Side-chain swaps in a minibinder against a Malassezia protein-tyrosine-phosphatase

The target is a protein-tyrosine-phosphatase from Malassezia, or possibly one domain of it.

Target sequence: MAGAPFPKAVVFDLDYTLWPYWVDTHIDPPLKRKNDALNQVVDRSGQKLSFFHDVPSILLQLKDEGVHIAAASRTCAPTVARQALRELMIDQGDTVSTRPPRQTGRVSERKNVVKAINLFDQLEIYPGSKISHFQNIARDSGVDYRDMIFFDDESRNGRSAVH

Starting binder sequence: MKLTITIENIDGLLIVRFSSSSDENVETKEPKFDENGKLKDGEIVTQTVDFEDDDSDRLSKILNIAIKYRESMKKAEE

Backbone model:
Amino acid sequence: MAGAPFPKAVVFDLDYTLWPYWVDTHIDPPLKRKNDALNQVVDRSGQKLSFFHDVPSILLQLKDEGVHIAAASRTCAPTVARQALRELMIDQGDTVSTRPPRQTGRVSERKNVVKAINLFDQLEIYPGSKISHFQNIARDSGVDYRDMIFFDDESRNGRSAVH
Amino acid sequence: MKLTITIENIDGLLIVRFSSSSDENVETKEPKFDENGKLKDGEIVTQTVDFEDDDSDRLSKILNIAIKYRESMKKAEE
């Protein structure tokens, strides 16, 4: 079970890895849920932020496999990033609650639904070199770097595009 | 649409970077291993995957490719 194709830890950057925004430049905080939407928050200006479509199921799958799930982000807006993780909701689908219809409850009152932040074992969200992020994740998780995979998007910060 | 996935080994940590592009001329590079069968430090392995759905399985594809390369790297250590 543990260790069959999955690493012991997976580390996600946030912006353009889990959602298609840079929260320190594109978002006008605060972020709030609107209506009964699970995978959607809205900023002060009405912009919508959602996880990429398959992110919720991947997080649930990693959790089921016992993988240490960490976030490592150099964002200059750590409060906004944490807010997005707190307000985005994920439907687990596997709960001990009865099958009450979702007719009247707020999203936060539905027992199959969890805050995305609760699926993360560790959050390293602060500016600076990612060396500190990696070191803190290895120390707190006890996972060797060779048993980790780190995911990052290349769409920002002066990377050379390969043509 | 193309999804470009780059895998870099930094002191044993696999860093997987990715980007979406409409550029269909992105080259694919084969992994290179050192004399001990480990992926060379600083080695960049690039793979390009076609998107058929805008973002419905984007992270799943990236994760699967990364896991396969990790398995290959670990077997080379044996």

All structures and effects on binding described here are a prediction model's estimates, presumably reasonable but not measured.

The first mutant of the binder carries Leu14Val and Asp57Ser. Strand residue Leu14 forms a backbone hydrogen bond with target Phe150, and loop residue Asp57 grazes target Asp54. Given these swaps, the model expects diminished binding, and the starting design remains the baseline. Both contacts survive, while binder Ala66 separates from target Phe151 and new polar contacts appear elsewhere, leaving no clear cause.

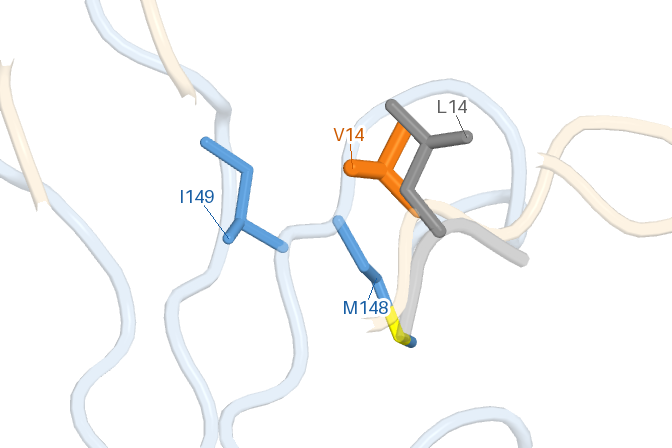
Leu14Val is shown near target Met148 and Ile149, with the old side chain gray, the new one orange and target residues blue. Only one of the repeated predictions is pictured each time, with dashes for its possible hydrogen bonds; the description keeps to bonds found in a majority of the models.

The binder is next altered by Phe18Tyr and Glu71Leu. Strand residue Phe18 lies against target Thr17, Phe151, Asp152 and Asp153, and helix residue Glu71 meets target Pro5. The predicted grip loosens. Tyr18 gains a hydrogen bond to target Thr17 but loses the backbone bond to target Glu154, and Leu71 scarcely reaches the proline. Either swap could be responsible.

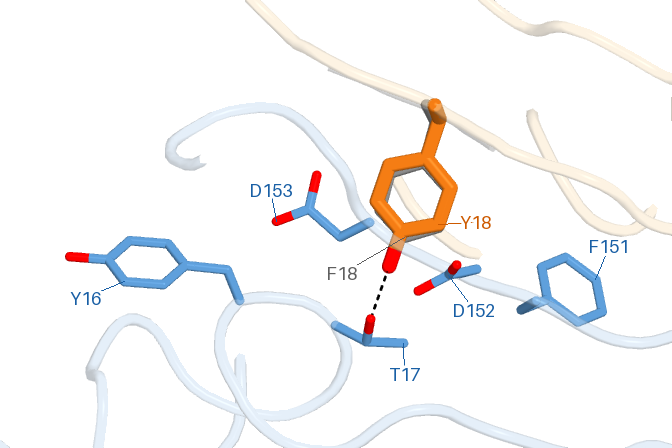
Phe18Tyr is shown with target Thr17, Phe151, Asp152 and Asp153.

Arg17Lys changes a strand residue salt-bridged to target Glu154, and Ile67Glu a helix residue resting on target Pro5 and Phe6. When both are introduced, the modelled complex is weaker. Lys17 contacts target Asp152 without a salt bridge, and Glu67 only skims its nonpolar neighbors. The lost ion pair and a charge facing a hydrophobic patch are both plausible costs.

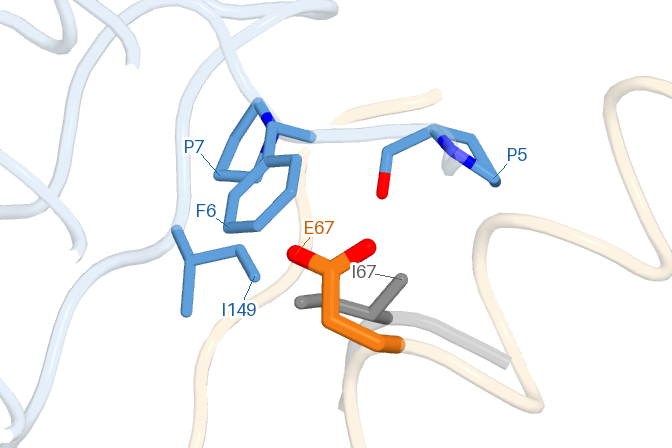
Ile67Glu is shown with target Pro5, Phe6, Pro7 and Ile149.

Asn25Glu and Lys74Met affect binder loop residues with no persistent target contact. Together they are expected to leave binding about as it is, and neither is kept. The new residues also fail to engage the target, which probably explains the indifference to charge.

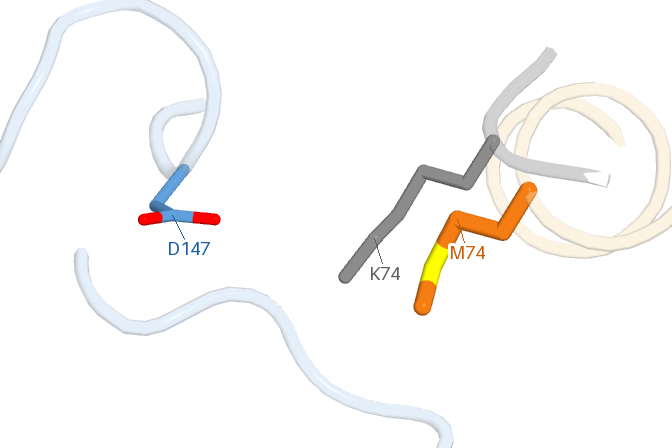
Lys74Met is shown with target Asp147.

Phe18Leu removes the ring lying against target Thr17 and Phe151, while Lys74Arg changes an unengaged loop residue. This mutant is predicted to bind much like the baseline and is not adopted. Leu18 retains only the backbone bond to target Asp152, and Arg74 brushes target Pro5. The ring appears dispensable, although a new salt bridge from binder Arg17 to target Asp152 may compensate.

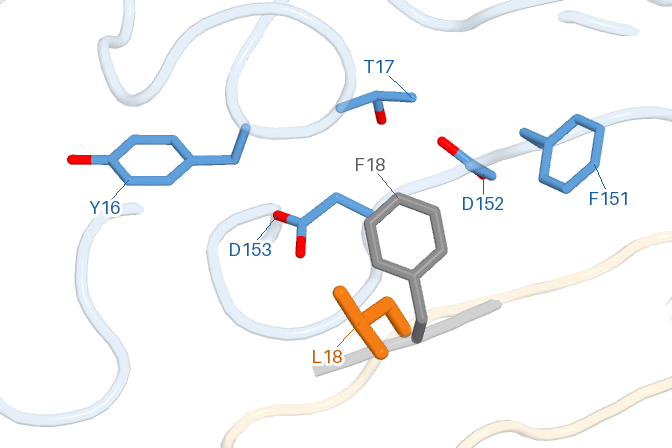
Phe18Leu is shown with target Thr17, Phe151 and Asp152.

Asp55Ser alters a loop residue touching target Phe52, and Arg70Val a helix residue that lies along target Pro7 and Ile149 and pairs with target Asp147. With both in place, binding is expected to decrease relative to the baseline. Ser55 disengages, and Val70 reaches only the isoleucine. The smaller side chains probably cannot span these gaps.

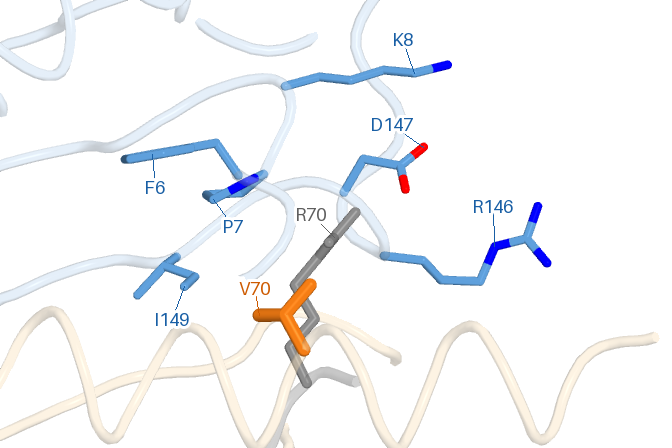
Arg70Val is shown with target Pro7, Asp147 and Ile149.

Ile67Leu alone changes the helix residue seated on target Pro5 and Phe6. Given this swap, the model expects improved binding, and the mutant becomes the baseline. Leu67 keeps close contact only with the phenylalanine. The contacts do not explain the gain, though leucine preserves hydrophobicity and generally suits a helix better than beta-branched isoleucine.

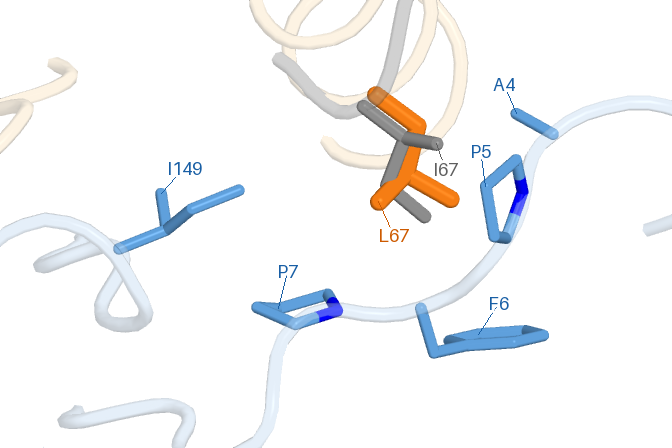
Ile67Leu is shown with target Pro5, Phe6 and Pro7.

This baseline is altered by Leu14Gly and Arg58Tyr. Leu14 now touches target Ile149 besides pairing with target Phe150, while helix residue Arg58 rests on target Phe52 and bonds through its backbone to target Asp54. The predicted grip loosens greatly, and the model cannot place the binder reliably. Flexible glycine may destabilize the strand, or tyrosine may fit poorly, but there are no dependable contacts to consult.

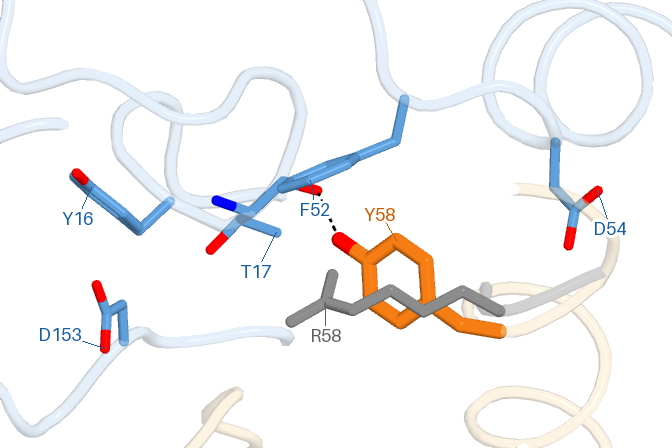
Arg58Tyr is shown with target Phe52, Asp54 and Asp153.

Phe18Arg replaces the ring beside target Thr17, Phe151, Asp152 and Asp153. When it is introduced, the modelled complex is about as tight as before, and the baseline stands. Arg18 preserves the backbone bonds to target Asp152 and Glu154, adding a salt bridge to target Asp153 and a hydrogen bond to the backbone of target Tyr16. These polar gains may simply offset the lost packing.

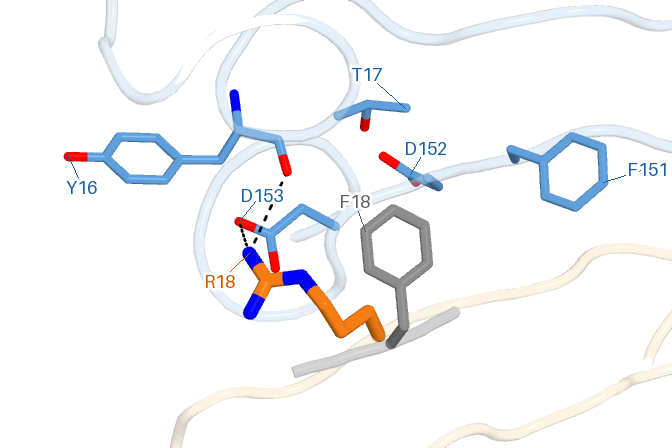
Phe18Arg is shown with target Tyr16, Asp152 and Asp153.

Gly12Tyr changes a loop residue lightly contacting target Tyr145 and Arg146, and Leu63Phe a helix residue set against target Met1, Ile58 and Phe151. The pair is expected to weaken binding. Tyr12 leans on the arginine, and Phe63 reaches target Phe6, Val10, Ile58, Leu62 and Phe151. Despite the broader contact, the ring may crowd this hydrophobic surface, or the loop may need glycine's flexibility.

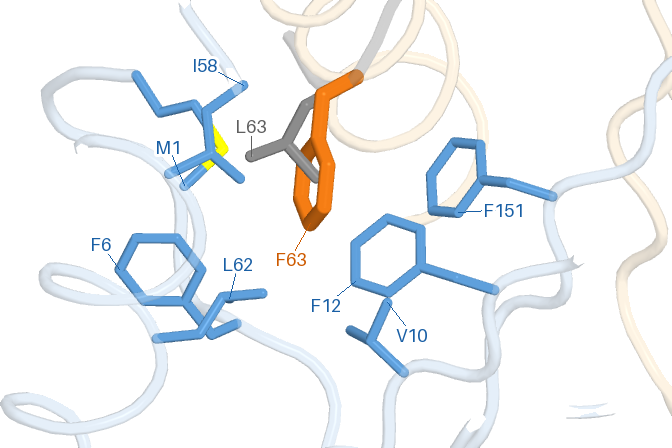
Leu63Phe is shown with target Phe6, Val10, Ile58, Leu62 and Phe151.

Val16Tyr enlarges a strand residue that touches target Phe151 and forms backbone bonds with target Phe150 and Asp152. This mutant is predicted to be a weaker binder than the baseline. Tyr16 keeps those contacts and adds target Ile149, but binder Leu14 loses both that isoleucine and its backbone bond to target Phe150. The bulky ring probably displaces its neighbor and frays the strand pairing.

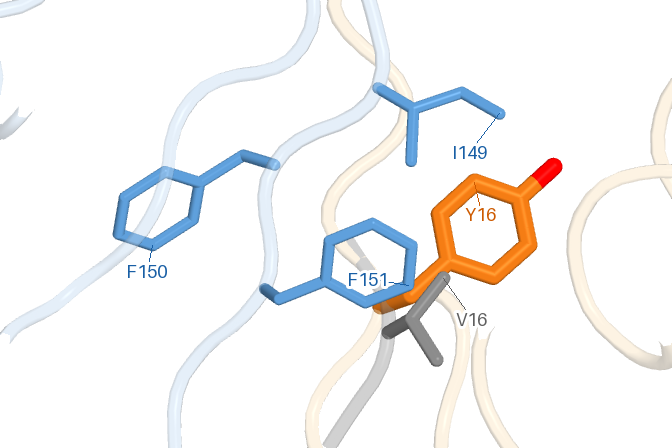
Val16Tyr is shown with target Ile149, Phe150 and Phe151.

Phe18Ile replaces the ring contacting target Thr17 and Phe151 through Asp153, and Met73Arg a loop residue with no lasting target contact. With both present, binding is expected to increase, and this mutant becomes the baseline. Ile18 gives up the ring's packing but holds both backbone bonds, while Arg73 bonds to the backbone of target Arg146. Isoleucine's preference for strands, the new bond, or both may contribute.

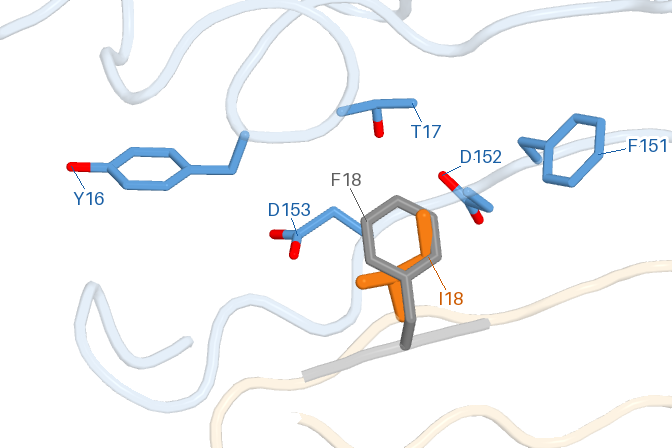
Phe18Ile is shown with target Thr17, Phe151 and Asp152.

Arg58Leu changes the helix residue contacting target Phe52 and Asp54, and Glu71Asn one that now only grazes target Ala4. Given these swaps, the model expects sharply diminished binding. Leu58 keeps its backbone bond but leaves the phenylalanine, and binder Leu59 loses target Phe12 and Val55. Asn71 bonds to the backbone of target Pro5, while binder Arg73 loses its hydrogen bond. The start of the helix may be unseated, although neither swap is tested alone.

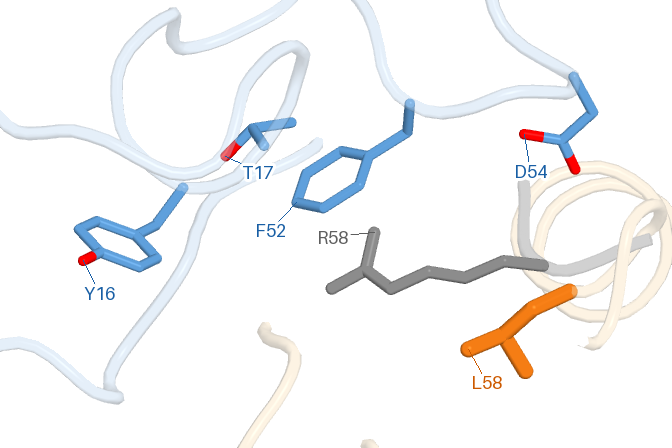
Arg58Leu is shown with target Tyr16, Phe52 and Asp54.

The binder strand is altered by Val16Met and Arg17His. Val16 adjoins target Phe151, and Arg17 now forms a salt bridge with target Asp152 while lying against target Glu154. The predicted grip slackens. Met16 reproduces valine's contacts, and His17 hydrogen-bonds to the glutamate but forms no salt bridge. Largely neutral histidine probably suits this acidic patch less well, though methionine may also carry a cost.

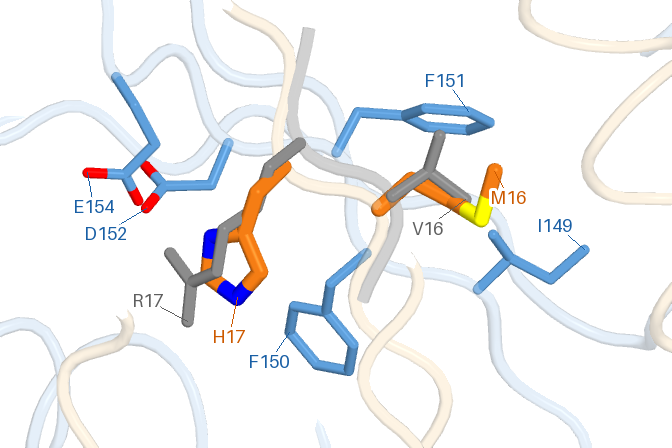
Val16Met and Arg17His are shown with target Phe151, Asp152 and Glu154.

Asp55His changes the loop residue beside target Phe52, and Ala66Gly removes a helix methyl group touching target Ile149 and Phe151. When both are introduced, the modelled complex is tighter, and both are carried forward. His55 stays against target Phe52, whereas Gly66 nearly loses contact. Binder Arg17, Ser20 and Arg58 gain contacts with target Asp152, Ser155 and Tyr16, respectively. Histidine may suit its aromatic neighbor better than aspartate, or glycine may let the binder settle differently.

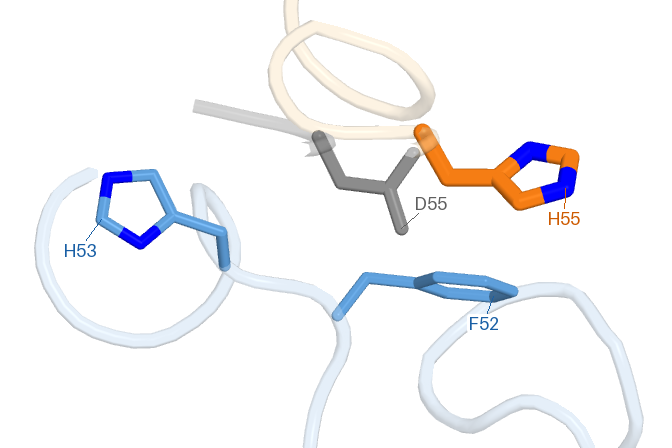
Asp55His is shown with target Phe52 and His53.

Arg70Phe replaces a side chain that lies along target Pro7 and Ile149, with no salt bridge in this baseline. The swap is expected to leave binding essentially unchanged and is not kept. Phe70 covers target Phe6, Pro7, Asp147 and Ile149, suggesting that a large packing surface can serve here without a positive charge.

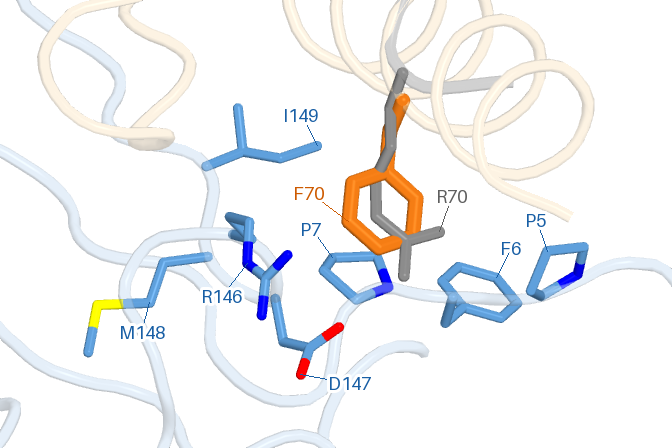
Arg70Phe is shown with target Phe6, Pro7, Asp147 and Ile149.

Ile15Val trims a strand residue resting on target Phe150, and Glu71Arg reverses the charge of a residue that no longer holds a target contact. This mutant is predicted to be a stronger binder and becomes the baseline. Val15 keeps the phenylalanine, which binder Leu13 now also reaches, while Arg71 stays unengaged and binder Arg73 loses its hydrogen bond. Valine may make room for its neighbor, or the charge reversal may act at a distance.

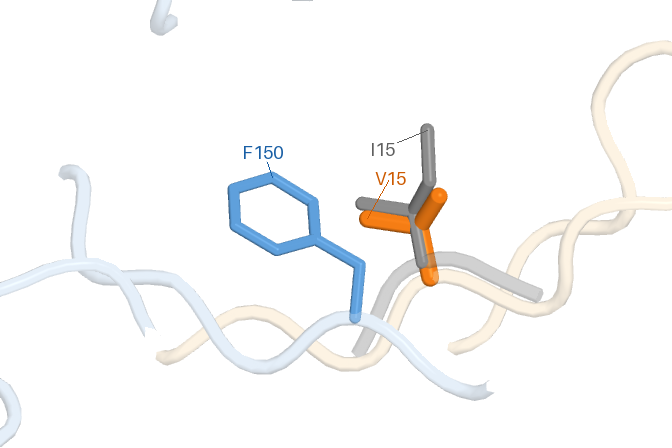
Ile15Val is shown with target Phe150.

Ile62Ala shortens a helix residue lying on target Phe151, and Arg70Phe replaces an arginine now touching target Phe6, Pro7 and Ile149 and paired with target Asp147. With both in place, binding is expected to fall far below the baseline. Ala62 still meets its partner and Phe70 makes the same contacts as earlier, but binder Leu14 and Leu59 lose target Ile149 and Val55, respectively. Since Arg70Phe alone is neutral on the preceding baseline, lost bulk at position 62 is the likelier cause, though the salt bridge could matter here.

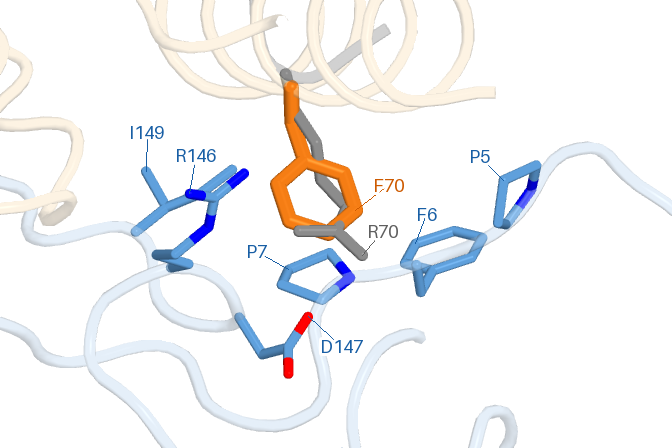
Arg70Phe is shown with target Phe6, Pro7, Asp147 and Ile149.

The best design overall carries Ile15Val, Phe18Ile, Asp55His, Ala66Gly, Ile67Leu, Glu71Arg and Met73Arg. It is predicted to bind far better than the starting design, with a confidently modelled interface.

Final binder sequence: MKLTITIENIDGLLVVRISSSSDENVETKEPKFDENGKLKDGEIVTQTVDFEDDHSDRLSKILNIGLKYRRSRKKAEE

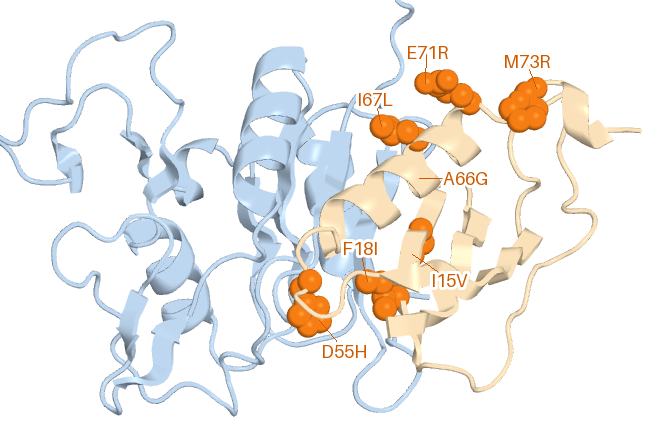
The final complex is shown with the target pale blue, the binder pale orange and side chains that differ from the start as orange spheres.

The predictions favor a binder strand whose residues 14, 16 and 18 pair through the backbone with target Phe150, Asp152 and Glu154. Its preferred side chains are leucines at 13 and 14, compact valines at 15 and 16, and arginine at 17 facing the two acids. Position 18 accepts leucine or arginine in place of its ring and is isoleucine in the best design. On the binder helix, aliphatic Leu59, Ile62, Leu63 and Leu67 cover target Phe6, Phe12, Val55, Ile58 and Phe151. Binder His55 and Arg58 meet target Phe52 at one end, and a large residue at 70 spans target Pro7 and Ile149 at the other.

The predictions disfavor tyrosine at binder position 16. Less certainly, because the swaps come in pairs, they argue against shrinking 14, 62 or 70, replacing Arg17 or Arg58, placing rings at 12 and 63, or putting an acid at 67. Added contacts alone do not reliably improve predicted binding, which appears to depend more on keeping the strand paired and the helix seated.